Q: The target is the glycoside hydrolase family 65 central catalytic domain-containing protein from Euteleostomi, possibly a single domain of it.

Target sequence: LQFAEDLANLLHHPAPRQWREVAERLKIPFDPASQYHPEYDGYLKGHPVKQADTVMLGYPLGFQMPLEVRKNDLEVYEPVTDPNGPAMTWSMFAIGWLELGKAEKAQLLLHKCFQNIQAPFQVWSESADGSGAVNFLTGMGGFLQAVLFGYTGFRVQKECLAFSPLLPSDIPELCIRGVTYLGCRMDWLLRKEDVCVILRQQAGSVDSNAKPCSLQVVLKDSGIQIPLMPGQPVTFPRGPGCV

Starting nanobody, numbered sequentially: EVQLQASGGGLVQAGGSLRLSCAASGRTSSIKIMAWFRQAPGKEREFVTAILVKYGTASYTDSVKGRFTISRDNAKNTVYLEMNSLKPEDTAVYYCATRGSYKPGSGNNAEWYDYWGQGTQVTVSS

Modelled complex:
């Protein structure tokens, strides 16, 4: 609802009052003593869960919280989450650990995703033992999200496309072609120590805007700002940044 | 420890060109970023341009884009600043500086640079 309200304001349309009322009344349990999010009102820490939905508050929902709270949510729920549960669960944990810079933890959790791949056709099932739906789409989607948003750290923010790349030791490089942002198309090559970006296509015209795709990479660690020019690769050290 | 030798300054007419050099010596393998700053009389030192030494990737302040080009010769541990279409407002003492890390902070902020050369005067007459 908050995203819908923000979009309506960008388009010069007032958001309905009922959307704001719902967003304000939405309950998100929080335990101030333990600094984590209980799965529901009355959740007792350590109680088993099939799928910890609170892990998804940070990604994909983008709910802002201190990094220590994000870490606590992951640590509280990992040992009590059903190991035979939906494969998507482990991808969401893995993305969370990648956000916290823990590529080895993320690697282990992504291996749990592979438990649901069934021979002979290598398709995901809903449960690790092969029970449930064959071709379970949320498990496949969770893995793809870990690749596309976990390893890159891509997050669409109000003012930029944020990135914070991190690869585990068993992936020496990752190439993602066709990343589209603001009508511009880019190819991204992630390596262990650096990143190479190529702007392939600059937006031709975006209705009366003289500079609809004037992208630059801002490296947050160093503060260096690098313009992207069509066809000209730019290489920079791995680290957090924005486009 | 890194030592920087800046040279190439001088007097030039508006519209003219100059080439500055910054040669590094000492523990040059530790250098990650080399930059040029400038300081006009009565003003604070300001960022002009920087280059990521390993990659050749460069960044420029807006007022010099399209007119100035930073380049490197890693074999000589030297960076160059080609200054074209010079304007009187480019008049300043130009300093080269290096960083040995990609540490957090603004790369445009002089506080984050570890070693500095002596300045070289650039004067652009109208």
């Amino acid at each position: 609802l908050q995203f819908a309200e923000d979009l309506a304001n960008l388009l010069h349309h007032p958001a309905p009052r009922q959307w704001r009322e719902v967003a304000e009344r939405l309950k998100i349990p929080f335990d101030p003593a333990s600094q984590y999010h209980p799965e529901y009102d009355g959740y007792l820490k350590g109680h088993p869960v099939k799928q910890a939905d609170t892990v998804m508050l940070g990604y994909p929902l983008g709910f802002q919280m201190p990094l220590e709270v994000r870490k606590n949510d992951l640590e509280v729920y990992e040992p009590v989450t059903d190991p035979n549960g939906p494969a998507m669960t482990w991808s969401m944990f893995a993305i969370g650990w990648l956000e916290l810079g823990k590529a080895e933890k993320a690697q282990l959790l992504l291996h749990k995703c592979f438990q649901n791949i069934q021979a002979p056709f290598q398709v995901w099932s809903e449960s690790a033992d092969g029970s449930g739906a064959v071709n379970f789409l949320t498990g496949m989607g969770g893995f793809l999200q870990a690749v596309l948003f976990g390893y890159t750290g891509f997050r669409v923010q109000k003012e930029c496309l944020a990135f914070s790349p991190l690869l585990p030791s068993d992936i020496p490089e990752l190439c993602i072609r066709g990343v589209t942002y603001l009508g511009c198309r880019m190819d991204w090559l992630l390596r262990k120590e650096d990143v190479c970006v190529i702007l392939r296509q600059q937006a031709g015209s975006v209705d009366s805007n003289a500079k609809p795709c004037s992208l630059q990479v801002v490296l947050k660690d160093s503060g260096i700002q690098i313009p992207l020019m069509p066809g000209q690769p730019v290489t920079f050290p791995r680290g957090p940044g924005c486009v | 420890e890194v030592q920087l030798q800046a040279s190439g300054g001088g007097l030039v007419q508006a519209g003219g060109s100059l080439r500055l050099s910054c040669a590094a010596s000492g523990r040059t393998s530790s250098i990650k970023i080399m930059a040029w700053f400038r300081q006009a009389p009565g003003k604070e030192r300001e960022f002009v341009t920087a280059i990521l030494v390993k990659y050749g990737t460069a960044s420029y302040t807006d007022s010099v884009k399209g007119r100035f080009t930073i380049s490197r010769d890693n074999a000589k541990n030297t960076v160059y600043l080609e200054m074209n279409s010079l304007k009187p407002e480019d008049t300043a003492v130009y300093y080269c500086a290096t960083r040995g890390s990609y540490k957090p902070g603004s790369g445009n902020n002089a506080e984050w640079y570890d070693y500095w050369g002596q300045g070289t005067q650039v004067t652009v007459s109208s």

A: Every structure here is a prediction, and every verdict on binding comes from calculation rather than experiment.

Q: The first step is Y55K. The binder's Tyr55, in CDR2, hydrogen-bonds to target Asp194 and packs against that residue, Thr235, Phe236 and Pro237. What happens?

A: The modelled interface deteriorates sharply, and the binder has no reliable placement. Lysine could in principle pair with Asp194, but probably cannot replace the ring's broad packing surface.

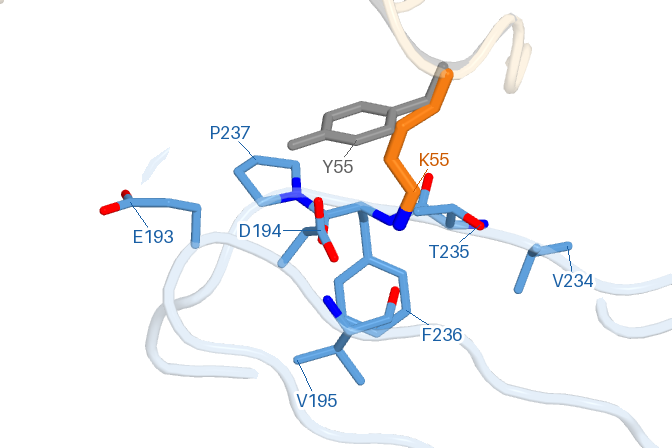
Y55K overlaid on the earlier pose near Asp194 and Thr235 to Pro237, with the old side chain gray, the new one orange and target residues blue. Only one of the repeated predictions is pictured each time, with dashes for its possible hydrogen bonds; some don't hold up in repeat predictions, and the text doesn't count them.

Q: What about S106R in CDR3, where serine only grazes the target's Ser222 and Gly223?

A: The predicted effect is neutral. Arginine merely brushes target Asp221 and Ser222, forming no steady salt bridge, so the starting design remains the baseline.

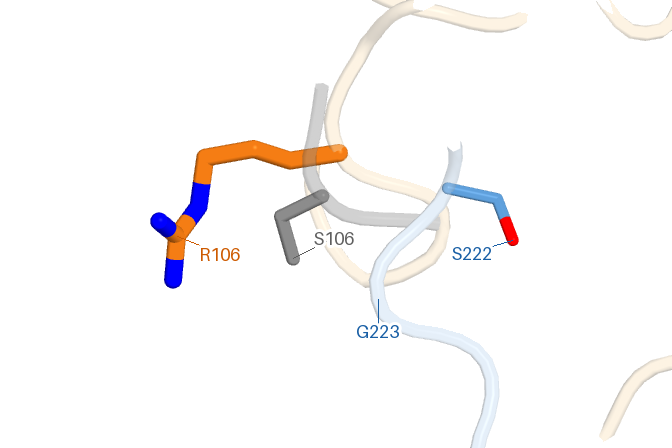
S106R beside target Ser222 and Gly223.

Q: Thr57 in CDR2 rests against target Ile226 and hydrogen-bonds to the backbone of Thr235. How does T57V fare?

A: The modelled interface holds about level, and the swap is not kept. Valine retains the Ile226 contact without the hydrogen bond. The binder's Leu52 shifts from Phe236 to Ile224 and Pro237, and its Arg99 loses a bond to the Ser222 backbone. The hydroxyl seems dispensable, perhaps because repacking compensates.

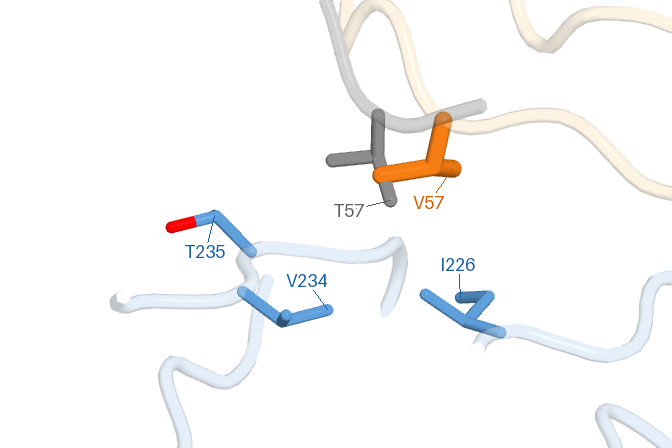
T57V with target Ile226, Val234 and Thr235.

Q: Next door, Ala58 lightly touches target Gln225, Ile226 and Pro227. What does A58T do?

A: Its predicted effect is negative. Threonine only skims Ile226 and Pro227, while the binder's Ile33 gains packing against Ile224. These contacts do not explain the decline.

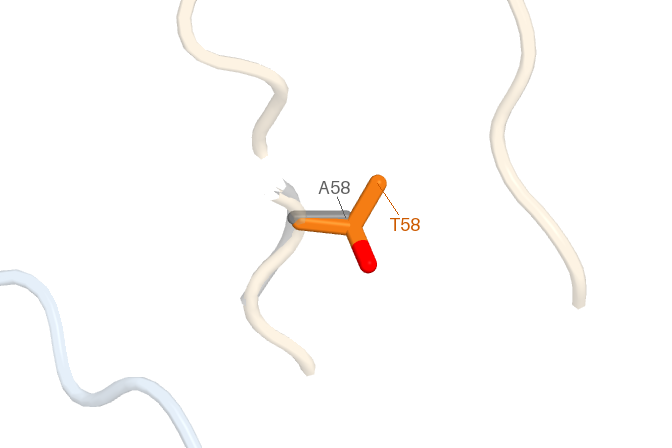
A58T, with no target residue near enough to draw.

Q: Ile33, in CDR1, makes faint contact with target Ser222 and Ile224. And with I33R?

A: The modelled interface deteriorates greatly, leaving no trustworthy pose. A long, charged side chain may be hard to accommodate beside hydrophobic Ile224.

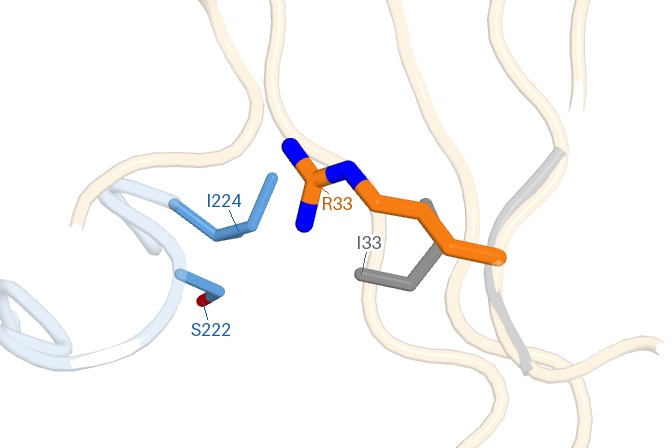
I33R superimposed on the earlier pose, near target Ser222 and Ile224.

Q: L52Y/T57Y changes CDR2 in two places. Leu52 lies against target Phe236, and Thr57 meets Ile226 and the Thr235 backbone. What follows?

A: The predicted effect is strongly negative, with no dependable binding arrangement. Two added rings could crowd the target's strands, though neither swap can be blamed individually.

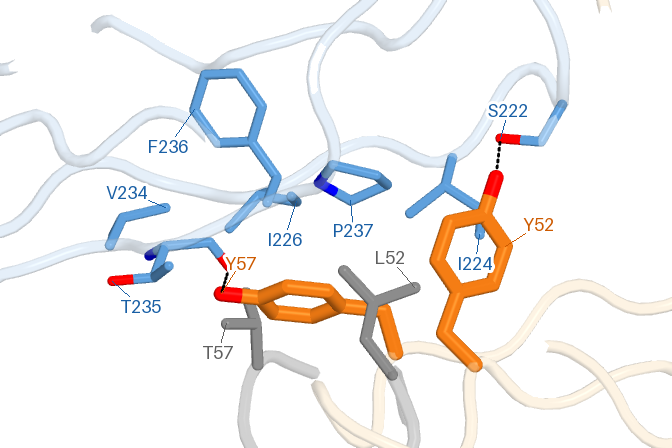
L52Y/T57Y near target Ile224, Ile226 and Val234 to Pro237.

Q: Ser59 in CDR2 hydrogen-bonds to the backbone of target Gln225. What comes of S59D?

A: The modelled interface improves, and this becomes the baseline. Aspartate keeps the hydrogen bond and adds packing against Ile224 and Gln225, although the binder's Arg99 loses its bond to Ser222. No salt bridge appears, so the benefit plausibly comes from a slightly larger polar group fitting the strand more closely.

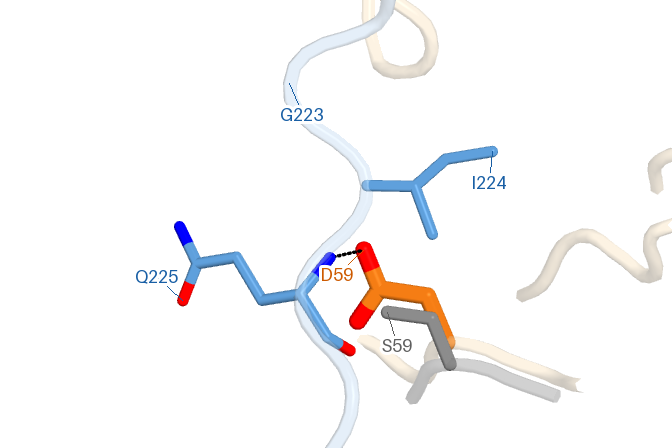
S59D alongside target Gly223, Ile224 and Gln225.

Q: With Asp59 in place, consider L52V/Y102R. Leu52 contacts target Phe236, and Tyr102 in CDR3 leans on Pro237.

A: The predicted effect is heavily negative, and the docking becomes uncertain. Shortening the leucine and trading a ring for a charge may strip packing from this hydrophobic patch, but their contributions cannot be separated.

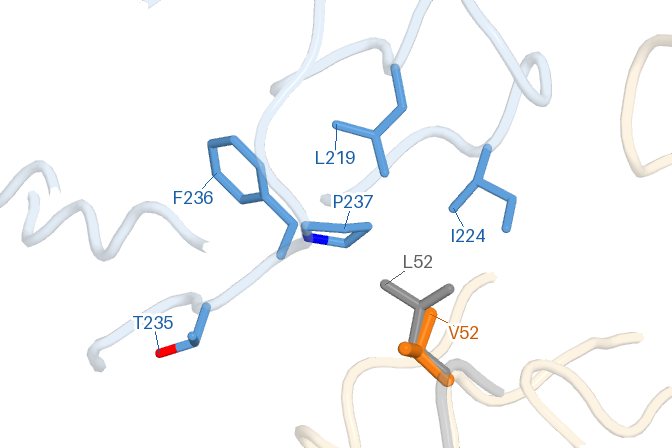
L52V from the pair, overlaid on the earlier pose near target Ile224, Phe236 and Pro237.

Q: Y55K returns on this baseline, where Tyr55 still bonds to target Asp194 and covers Thr235 to Pro237. What is the result?

A: Again the modelled interface deteriorates severely, and no convincing pose emerges. Asp59 evidently cannot make up for the missing tyrosine.

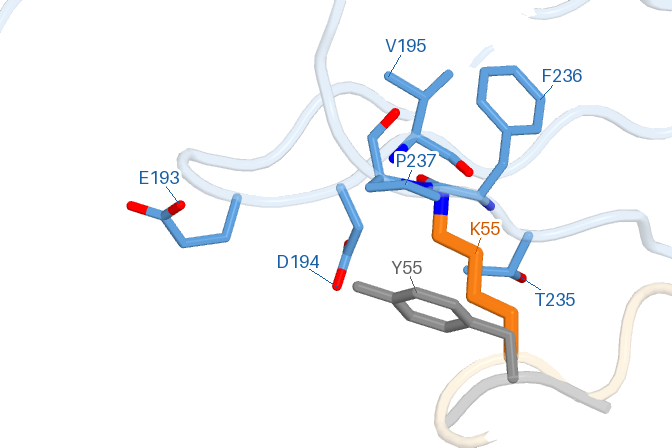
Y55K placed on the earlier pose, by target Asp194 and Thr235 to Pro237.

Q: How about I33W/Y55H? Ile33 just reaches target Ile224, while Tyr55 has its Asp194 bond and surrounding packing.

A: The predicted effect is very negative, with the binder's position unresolved. Histidine is aromatic but lacks tyrosine's reach, and tryptophan may be too bulky at 33. Either or both could be responsible.

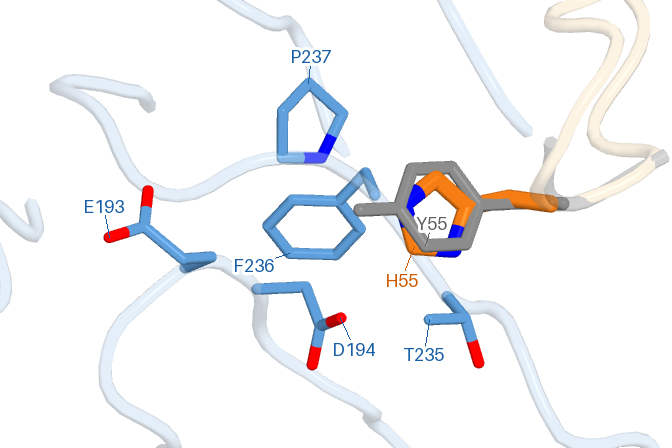
Y55H from the pair, superimposed on the earlier pose near target Asp194, Phe236 and Pro237.

Q: Lys54 in CDR2 has no consistent contact with the target. What does K54Y bring?

A: The modelled interface deteriorates drastically, and no pose is credible. Lost contacts cannot account for this. The lysine might support the loop's shape or offer a favorable charge near the target's acidic residues.

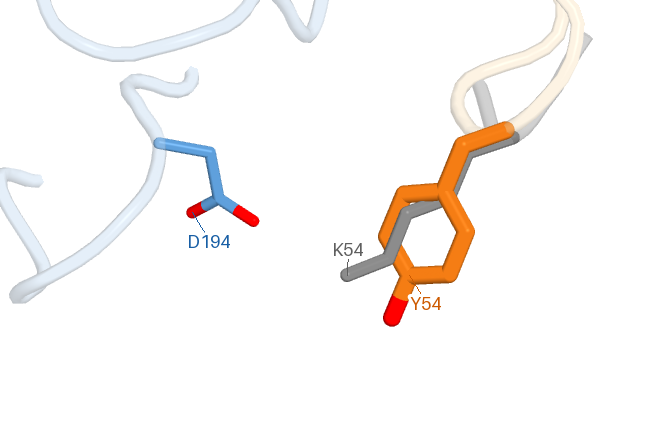
K54Y near target Asp194.

Q: The next step is T57S/P104G. Thr57 holds target Ile226 and the Thr235 backbone, and Pro104 in CDR3 sits against Asp221. How does it turn out?

A: The predicted effect is positive, and both swaps join Asp59 in the baseline. Ser57 preserves threonine's contacts, Gly104 forms a backbone-to-backbone hydrogen bond with Asp221, and the binder's Arg99 regains its bond to Ser222. Removing proline frees a backbone NH and loosens the loop, which may help, but neither swap is tested alone.

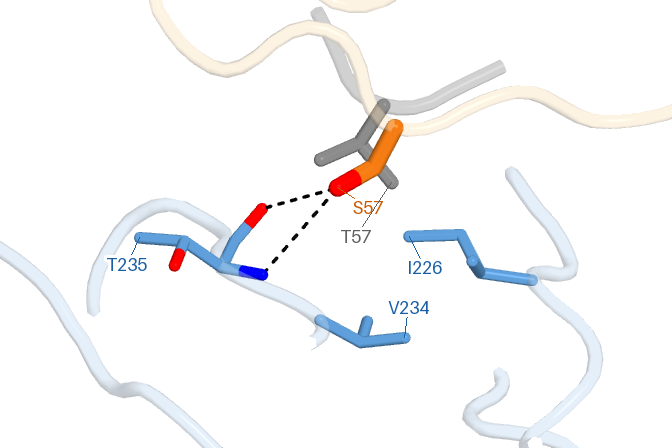
T57S from the pair, with target Ile226, Val234 and Thr235.

Q: Ile33 now packs against target Ile224. What does I33R do in this setting?

A: As before, the modelled interface deteriorates badly and the binder finds no settled position. That fits a preference for a moderately sized nonpolar residue beside Ile224.

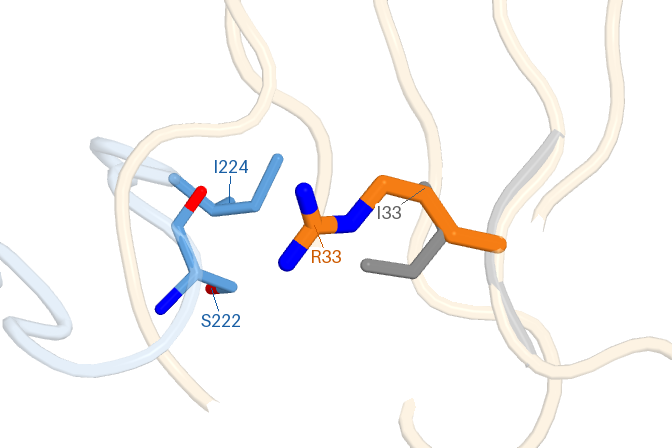
I33R laid over the earlier pose, beside target Ser222 and Ile224.

Q: And G104S, at the glycine whose backbone bonds to that of target Asp221?

A: The predicted effect is negligible, so Gly104 stays. Serine makes the same bond, suggesting that an available backbone matters more here than glycine's special flexibility.

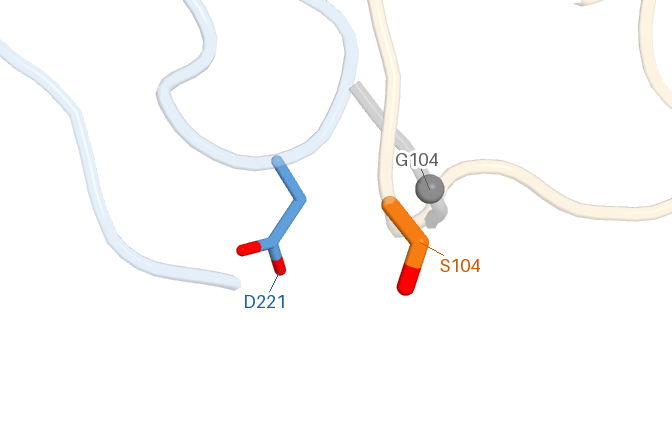
G104S next to target Asp221.

Q: Further along CDR3, Gly105 and Gly107 make backbone-to-backbone hydrogen bonds with target Asp221 and Ser222, respectively. What about G105N/G107P?

A: The modelled interface is essentially no better or worse, and the baseline stands. Both bonds disappear, as does the one from the binder's Arg99 to Ser222. Asn105 only grazes Ser222 and Gly223, but Pro107 settles against Gly223 and Ile224, and the binder's Leu52 also reaches Ile224. New packing may offset the lost bonds.

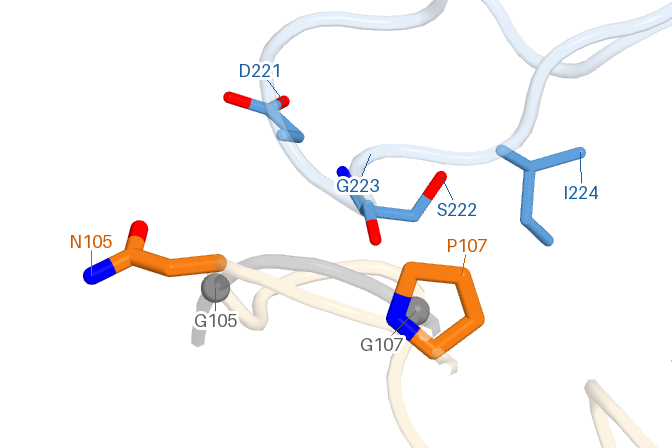
G105N/G107P along target Asp221 to Ile224.

Q: D59S/G107L replaces Asp59, which contacts target Ile224 and Gln225, and Gly107, which bonds to the Ser222 backbone. What is the outcome?

A: The predicted effect is negative, so neither swap is kept. Ser59 still bonds to and packs against Gln225 but loses Ile224. Leu107 keeps the Ser222 bond and, like the binder's Leu52, gains contact with Ile224, while its Trp112 meets Ser222. However, the bonds from Arg99 to Ser222 and from Gly105 to Asp221 vanish. Undoing the helpful S59D probably contributes, though leucine may also disturb the loop.

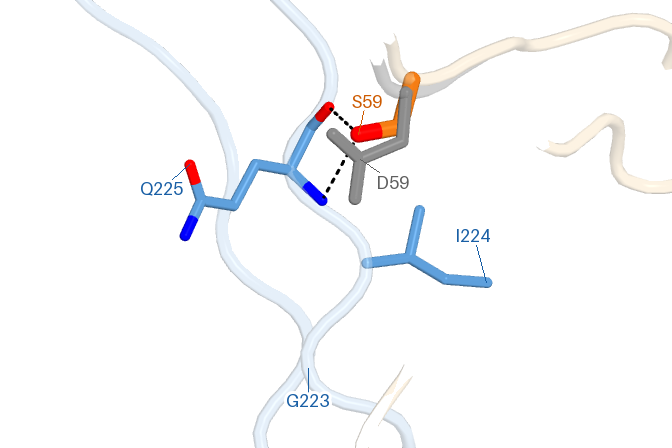
D59S from the pair, beside target Gly223, Ile224 and Gln225.

Q: Which design comes out best overall?

A: The one carrying T57S/S59D/P104G. Its modelled interface improves greatly over the start, although the predicted complex is only moderately confident.

Its sequence is: EVQLQASGGGLVQAGGSLRLSCAASGRTSSIKIMAWFRQAPGKEREFVTAILVKYGSADYTDSVKGRFTISRDNAKNTVYLEMNSLKPEDTAVYYCATRGSYKGGSGNNAEWYDYWGQGTQVTVSS

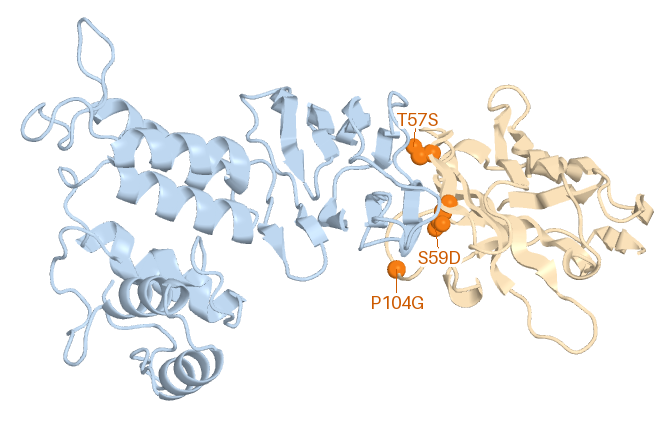
The whole final complex, with the target pale blue, the binder pale orange and the changed side chains as orange spheres.

Q: What does this target want from a binder?

A: The predictions favor aromatic and hydrophobic cover for the target's Phe236 and Pro237. Binder Tyr55 has the clearest support, combining that packing with a hydrogen bond to Asp194. Leu52 and Tyr102 complete the patch, though they are only changed in paired swaps.

Along the target's strand from Ile224 to Ile226, they favor compact side chains: isoleucine at binder position 33, a small residue such as serine at 57, alanine at 58, and aspartate at 59 to bond with the Gln225 backbone.

At the target's Asp221 and Ser222 loop, the favored contacts come largely from the CDR3 backbone, through Tyr102, Gly104, Gly105 and Gly107, with help from Arg99. This region is more forgiving: serine serves at 104, arginine is tolerated at 106, and packing can apparently replace some hydrogen bonds.

The predictions argue against lysine at 55, arginine at 33, threonine at 58 and tyrosines at both 52 and 57. They also disfavor tyrosine in place of Lys54, a reminder that a residue with no steady target contact can still matter.